The target was a bacterial DUF2249 domain-containing protein: MTTSFAATVNATEYPPHLKHKVIFETFDGLKAGEAMLLVNDHDPMPLHYQFELERPGIYEWEYIEKGPEWFRIRIGRIDGSSANA

The starting antibody Fv, numbered sequentially along each chain: VH: EVQLQESGPSLVKPSQTLSLTCSVTGDSVSSGGWSWIRKFPGNKLEYMGYITSNGNTFYHPSLKSRISITRDTSKNQYYLQLNSVTTEDTATYYCASISNGVWGAGTTVTVSS VL: DIVLTQSPATLSVTPGDSVSLSCRASQSVDDLLHWYQQKSHESPRLLIKYASESLSGIPSRFSGSGSGTDFTLSINSVETEDFGMYFCQQVGGWPLTFGGGTKLEIK

This is the structural model for those sequences.
Amino acid sequence: MTTSFAATVNATEYPPHLKHKVIFETFDGLKAGEAMLLVNDHDPMPLHYQFELERPGIYEWEYIEKGPEWFRIRIGRIDGSSANA
Amino acid sequence: EVQLQESGPSLVKPSQTLSLTCSVTGDSVSSGGWSWIRKFPGNKLEYMGYITSNGNTFYHPSLKSRISITRDTSKNQYYLQLNSVTTEDTATYYCASISNGVWGAGTTVTVSS
Amino acid sequence: DIVLTQSPATLSVTPGDSVSLSCRASQSVDDLLHWYQQKSHESPRLLIKYASESLSGIPSRFSGSGSGTDFTLSINSVETEDFGMYFCQQVGGWPLTFGGGTKLEIK
């Protein structure tokens, strides 16, 4: 199983004004090929849009669990210089 | 620099499907996220939805049953399809780059018998 | 849906005046608010992202401030090229929403 995560962020543990900052700082700390696990109590569609705005082409977004009570998303860091395998 | 251009019919009859194309130059449609936005008469804007660099789509809840956003990376284009239109869908339709903050000039679509 | 209320609806000024445009959200969007400009016969363009973040290529006379529910776009010494529509967009909640706009026009 290759689903280990370099970091985990449970967004429900943070006040609203810190969620965006914590998530992006955590993502920015990932090395290419690493991933973080985001845990949330609702589908974070605005966050996905924010990733398209701020980190186009360098992230992956994969639902591990898609509700109804919990959403768990793998957010991966892509190595933009890597050849396709 | 990225440029976007909408194309499609200016007149569509009620109950038909509205199909619009956004042609992108200066950037790859596969490397970023792309939106469709419309402006109604009276200047109200509605964010219709977007397609991500990963190919995922996200739609306004009021349109979810009748909207589709797709892309063709070989043509560097992305598309809006809006089914079962009514006169309330009359608007100017814009395509837009999420990451660049750049919109097309818009295309006015009238839904009328 | 998060409602964005912009005021005033129209602002008539003489070039050289300094002005402030208001955007108020029905619930907190933190700093997740953008400002756009649309001049007559032009495409909209992004002026300010995340309430106050300046962008390359945008004149420094444009600035943004605020967080939570109350946001301001300021234009220091309006130039004739600045007349047009200004609207805010929140990107903190789904669906994403826009304000109704402020028209900046010559007095």

All structures and binding effects were computed with a model rather than measured.

## Design 1

With heavy-chain S31Y+Y50W+F58N and light-chain W94V, predicted binding stayed about level. Heavy-chain W50 still packed on target Y49 but lost the tyrosine's hydrogen bonds to the target backbone. Heavy-chain N58 let go of target H48, and light-chain V94 of target M45, while heavy-chain Y31 gained a hydrogen bond to target N84. Gains and losses may have cancelled, and the starting design remained the parent.

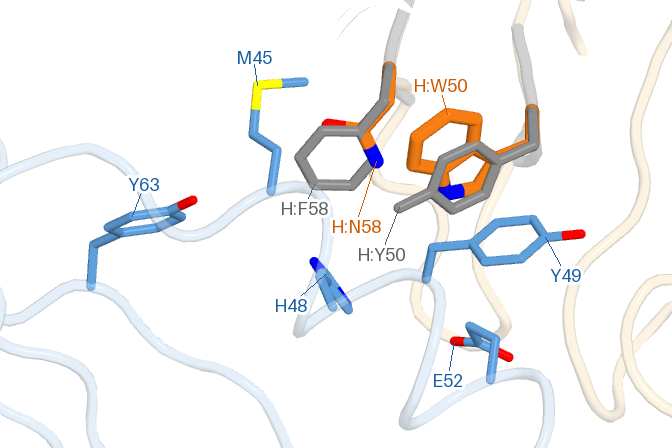
Heavy-chain Y50W+F58N near target M45, H48 and Y49, with old side chains gray, new ones orange and target residues blue. The close-ups each come from a single predicted structure, whose polar contacts are dashed; only those that persist from model to model count as bonds in the text.

## Design 2

Between the parent and heavy-chain S53R+I98K plus light-chain V91F+L96M, the better predicted binder was the parent. The variant could not be placed confidently. Heavy-chain I98 and both light-chain residues had packed on target Y49, and heavy-chain S53 had hydrogen-bonded to target E52. Charge and bulk may have disturbed that cluster, though no swap could be singled out.

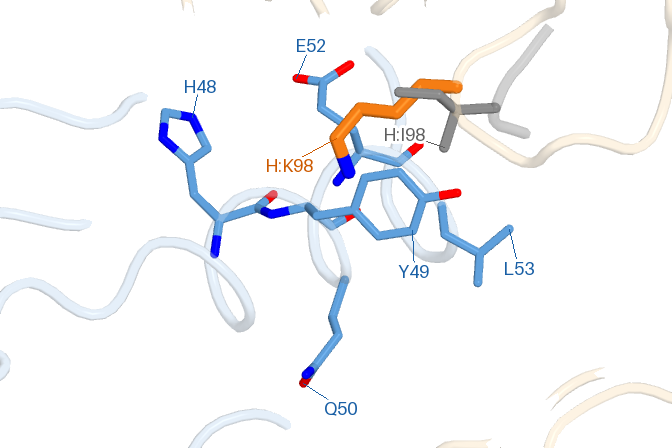
Heavy-chain I98K overlaid on the parent's pose, near target Y49, E52 and L53.

## Design 3

Heavy-chain G32Q+G33K+I98V with light-chain G93R left the antibody a weaker predicted binder, with no reliable pose. In the parent, heavy-chain G33 in CDR-H1 hydrogen-bonded to target E52 through its backbone. So close an approach may leave no room for lysine, but the other swaps could also have contributed.

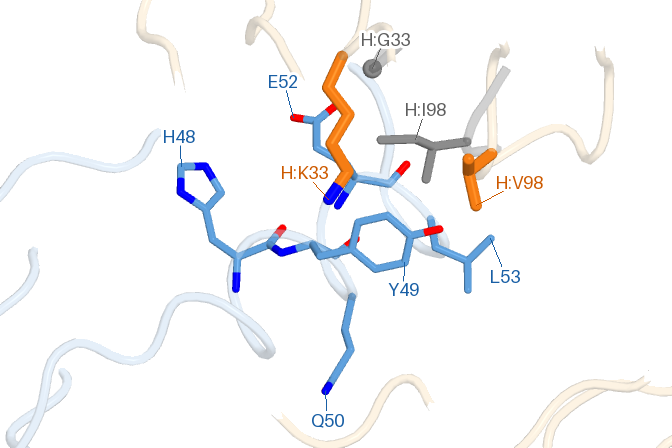
Heavy-chain I98V+G33K overlaid on the parent's pose, near target Y49, E52 and L53.

## Design 4

With heavy-chain F58Y in place, predicted binding rose sharply. The CDR-H2 ring kept its packing on target M45 and H48, and its new hydroxyl hydrogen-bonded to target H48 and Y63. Heavy-chain N54 also picked up a bond to the backbone of target W61. Tyrosine apparently satisfied polar groups at the ring's tip without sacrificing hydrophobic contact. This became the parent.

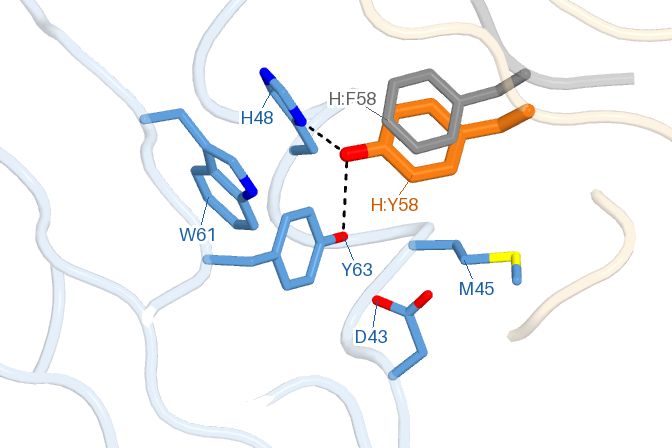
Heavy-chain F58Y beside target M45, H48 and Y63.

## Design 5

The variant with heavy-chain G32K+S53T+Y58R and light-chain L32F was predicted to engage the target far less strongly than the parent did. Its pose was uncertain. Giving up the heavy-chain Y58 ring and hydroxyl was a plausible cause, although the swaps also altered contacts with target E52 and H20.

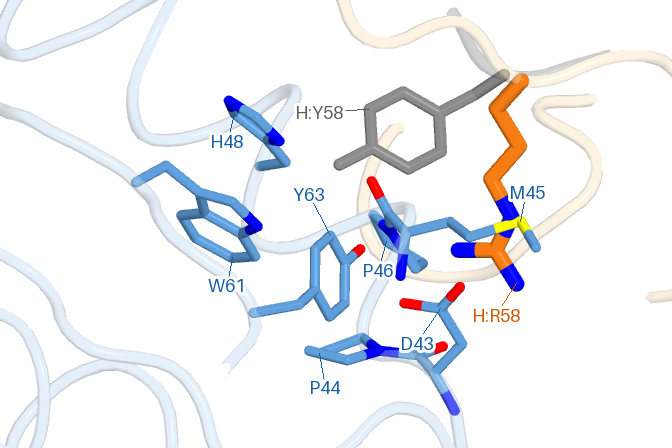
Heavy-chain Y58R overlaid on the parent's pose, near target M45, H48 and Y63.

## Design 6

Predicted binding after heavy-chain Y50V was far worse than the parent's, and no dependable pose emerged. This CDR-H2 tyrosine had packed on target Y49 and hydrogen-bonded to the backbone of target M45 and Y49. A short, beta-branched valine probably could not reach far enough to fill the space.

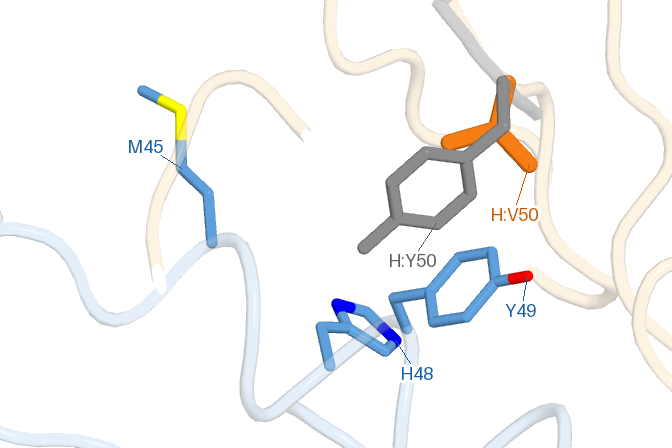
Heavy-chain Y50V overlaid on the parent's pose, near target M45, H48 and Y49.

## Design 7

For heavy-chain I98D, predicted binding deteriorated badly. The CDR-H3 isoleucine had packed against target Y49, E52 and L53, whereas aspartate touched only Y49. Heavy-chain Y47 and S99 also lost their packing on target Y49 and P56, respectively. A carboxylate was likely a poor fit for a largely hydrophobic patch bordered by a glutamate.

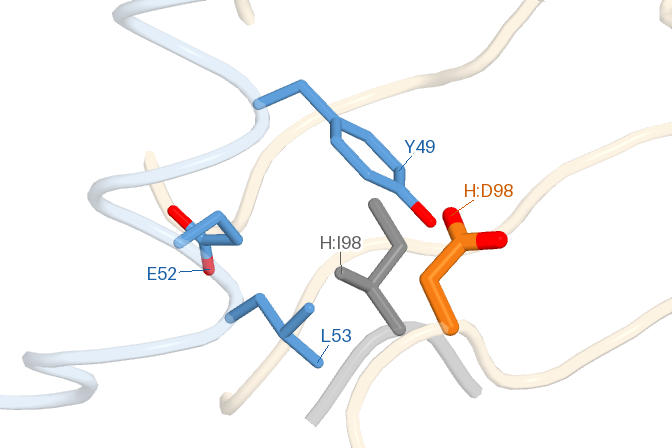
Heavy-chain I98D beside target Y49, E52 and L53.

## Design 8

Of the parent and heavy-chain G33D+S53T+N54D+I98G, the parent was by far the better predicted binder. The model found no convincing placement. Glycine removed the side chain that had packed on target Y49 and L53, while aspartates replaced residues that had hydrogen-bonded to target E52 and W61. Lost packing and repulsion from this acidic surface were both possible.

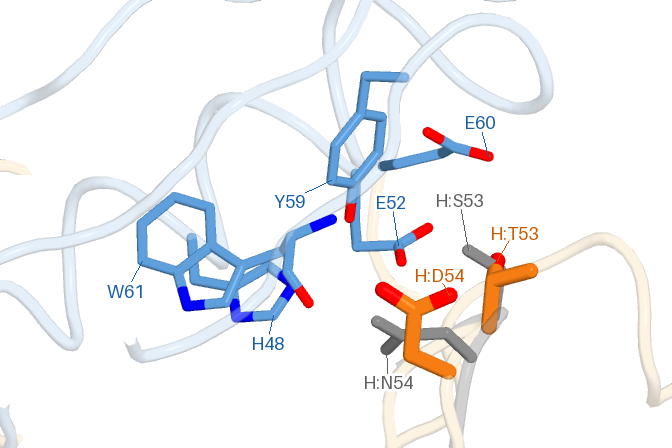
Heavy-chain N54D+S53T overlaid on the parent's pose, near target E52, E60 and W61.

## Design 9

Heavy-chain Y50L made the antibody a stronger predicted binder and became the new parent. Leucine kept the packing on target Y49 but gave up the hydrogen bonds to the target backbone, and heavy-chain Y47 lost its contact with Y49. The contacts alone did not explain the gain. Taken with the valine result, it suggested that hydrophobic reach mattered more here than the hydroxyl.

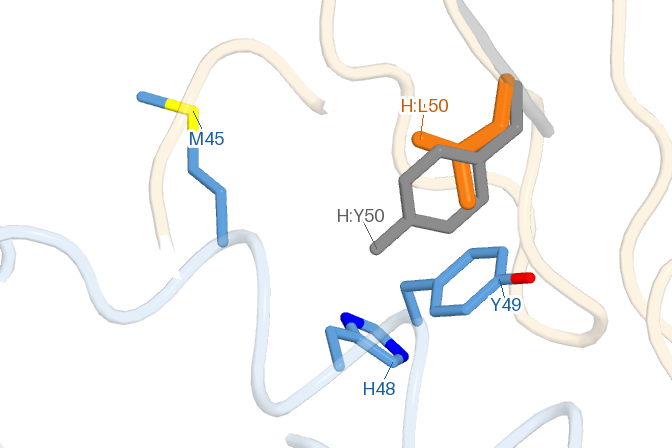
Heavy-chain Y50L beside target M45, H48 and Y49.

## Design 10

With heavy-chain S31Y+S53T+Y58R and light-chain G93Q in place, predicted binding fell steeply, and the pose was unresolved. Heavy-chain S31 and light-chain G93 had only grazed the target, so suspicion fell on the other two swaps, which faced target E52 and H48. Both had also appeared in design 5, and neither was tested alone.

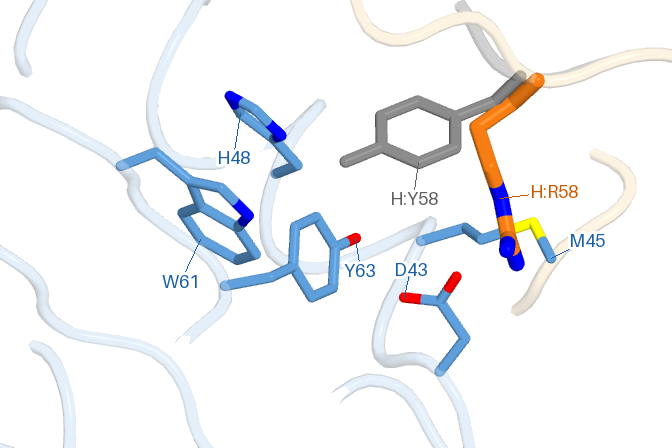
Heavy-chain Y58R overlaid on the parent's pose, near target M45, H48 and Y63.

## Design 11

The variant with heavy-chain G32P+Y58Q+I98T and light-chain H34Y was predicted to bind much less strongly than the parent. It had no trustworthy pose. It gave up both the ring against target M45 and H48 and the isoleucine against target Y49 and L53. Those losses may have sufficed, though proline could also have distorted CDR-H1.

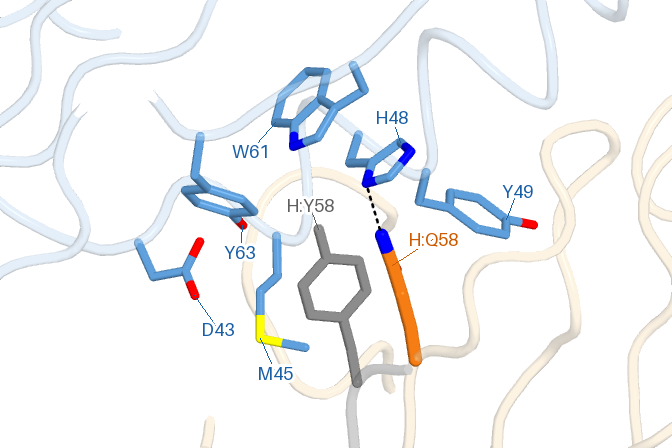
Heavy-chain Y58Q near target M45, H48 and Y63.

## Design 12

Predicted binding after light-chain G92D was on par with the parent's. Glycine and aspartate alike only brushed target P46 and Q50, so this CDR-L3 position seemed peripheral enough to tolerate a charge. The swap was not kept.

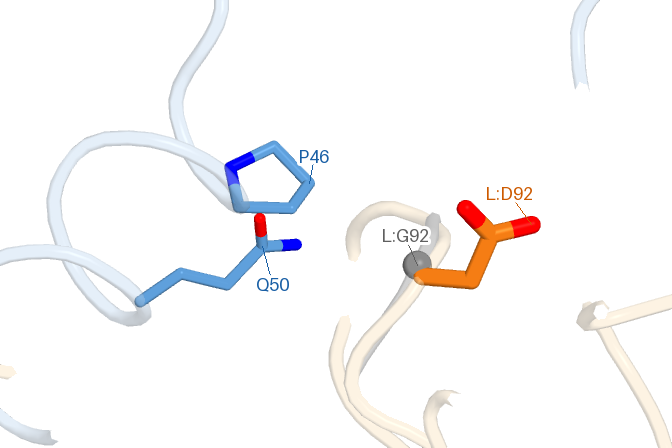
Light-chain G92D near target P46 and Q50.

## Design 13

For heavy-chain S53Y, predicted binding was essentially unchanged. Tyrosine kept the backbone hydrogen bond to target E52 but lost serine's side-chain bond to it. In exchange it packed on target E52 and Y59 and hydrogen-bonded to the backbone of target W61. The trade appeared even, and the parent stayed.

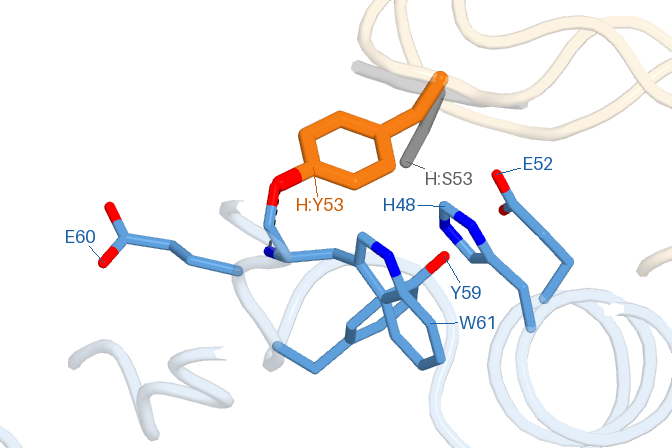
Heavy-chain S53Y beside target E52, Y59 and W61.

## Design 14

Between the parent and heavy-chain L50F+S53Y+N54Q plus light-chain Y50K, the better predicted binder was the variant. Heavy-chain F50 packed on target H48 as well as Y49. Heavy-chain Y53 packed on target Y59 and hydrogen-bonded to its backbone, while heavy-chain Q54 kept the bond to the target W61 backbone and added packing on E60.

In CDR-L2, light-chain K50 gave up the tyrosine's packing on target L53 but formed a salt bridge with target E54. Target Q50 traded a hydrogen bond with the light-chain V91 backbone for one with light-chain H34. Broader packing and charge pairing may both have helped, but no single swap could take the credit. All four were carried forward.

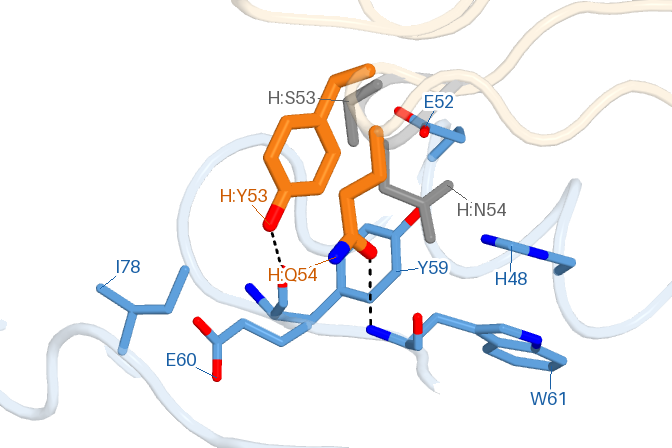
Heavy-chain S53Y+N54Q beside target E52, Y59, E60 and W61.

## Design 15

Light-chain W94Y left the antibody a weaker predicted binder. Tyrosine still packed on target M45 and P46, but heavy-chain F50 lost its contact with target H48. The larger indole in CDR-L3 may have covered this hydrophobic patch better, so tryptophan stayed.

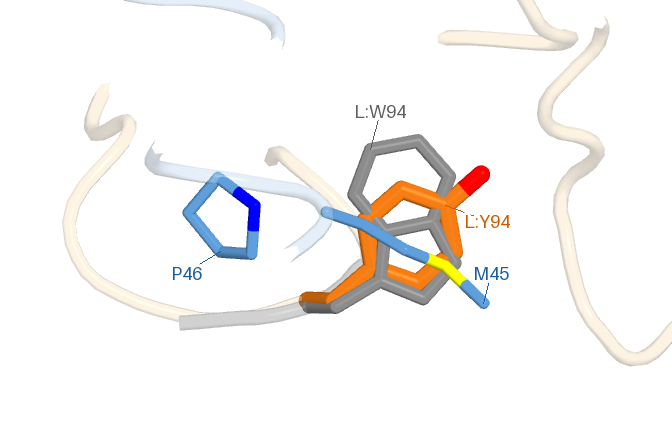
Light-chain W94Y beside target M45 and P46.

## Design 16

With heavy-chain Q54W in place, predicted binding dropped sharply. Tryptophan packed along target Y59, E60 and W61, and its hydrogen bond went to the backbone of Y59 instead of W61. Heavy-chain Y53 lost its hold on target Y59, and light-chain K50 lost its salt bridge with target E54. The bulky ring seemed to gain its contacts by displacing more useful ones.

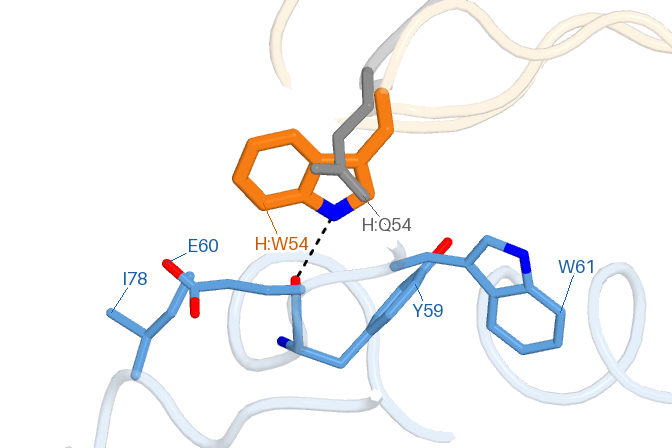
Heavy-chain Q54W beside target Y59, E60 and W61.

## The final design

Design 14 was the best overall, with a confidently modelled interface and far better predicted binding than the start. It carried heavy-chain Y50F+S53Y+N54Q+F58Y and light-chain Y50K.

Its sequence was: VH: EVQLQESGPSLVKPSQTLSLTCSVTGDSVSSGGWSWIRKFPGNKLEYMGFITYQGNTYYHPSLKSRISITRDTSKNQYYLQLNSVTTEDTATYYCASISNGVWGAGTTVTVSS VL: DIVLTQSPATLSVTPGDSVSLSCRASQSVDDLLHWYQQKSHESPRLLIKKASESLSGIPSRFSGSGSGTDFTLSINSVETEDFGMYFCQQVGGWPLTFGGGTKLEIK

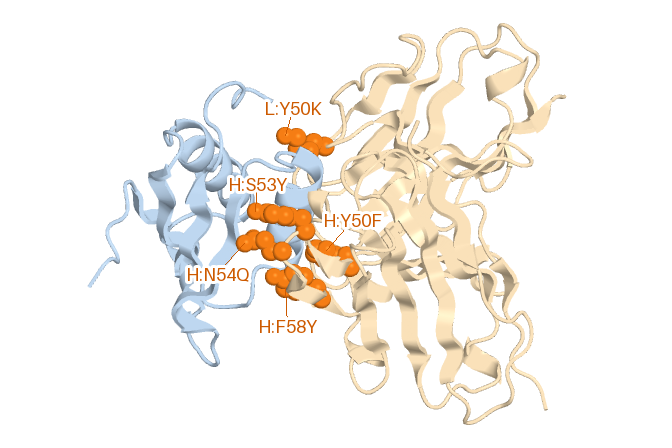
The final complex, with the target pale blue, the binder pale orange and side chains that differ from the start as orange spheres.

## What the target wants

The predictions favored hydrophobic cover over target M45, P46, Y49 and L53. That meant isoleucine at heavy-chain 98, tryptophan at light-chain 94, and leucine or phenylalanine at heavy-chain 50, with light-chain V91 and L96 also packing on target Y49. The clearest single gain came from tyrosine at heavy-chain 58, which both packed and hydrogen-bonded to target H48 and Y63.

Around that core, the best design held target E52 through the backbones of heavy-chain G33 and Y53. It met the target's Y59–W61 strand with heavy-chain Y53 and Q54, and paired target E54 with light-chain K49 and K50. Support for Y53, Q54 and K50 came only from their use in combination.

The predictions argued against aspartate at heavy-chain 98, valine at heavy-chain 50, tryptophan at heavy-chain 54 and, less strongly, tyrosine at light-chain 94. Every design that replaced heavy-chain G33 or Y58 also fared worse, though always alongside other swaps.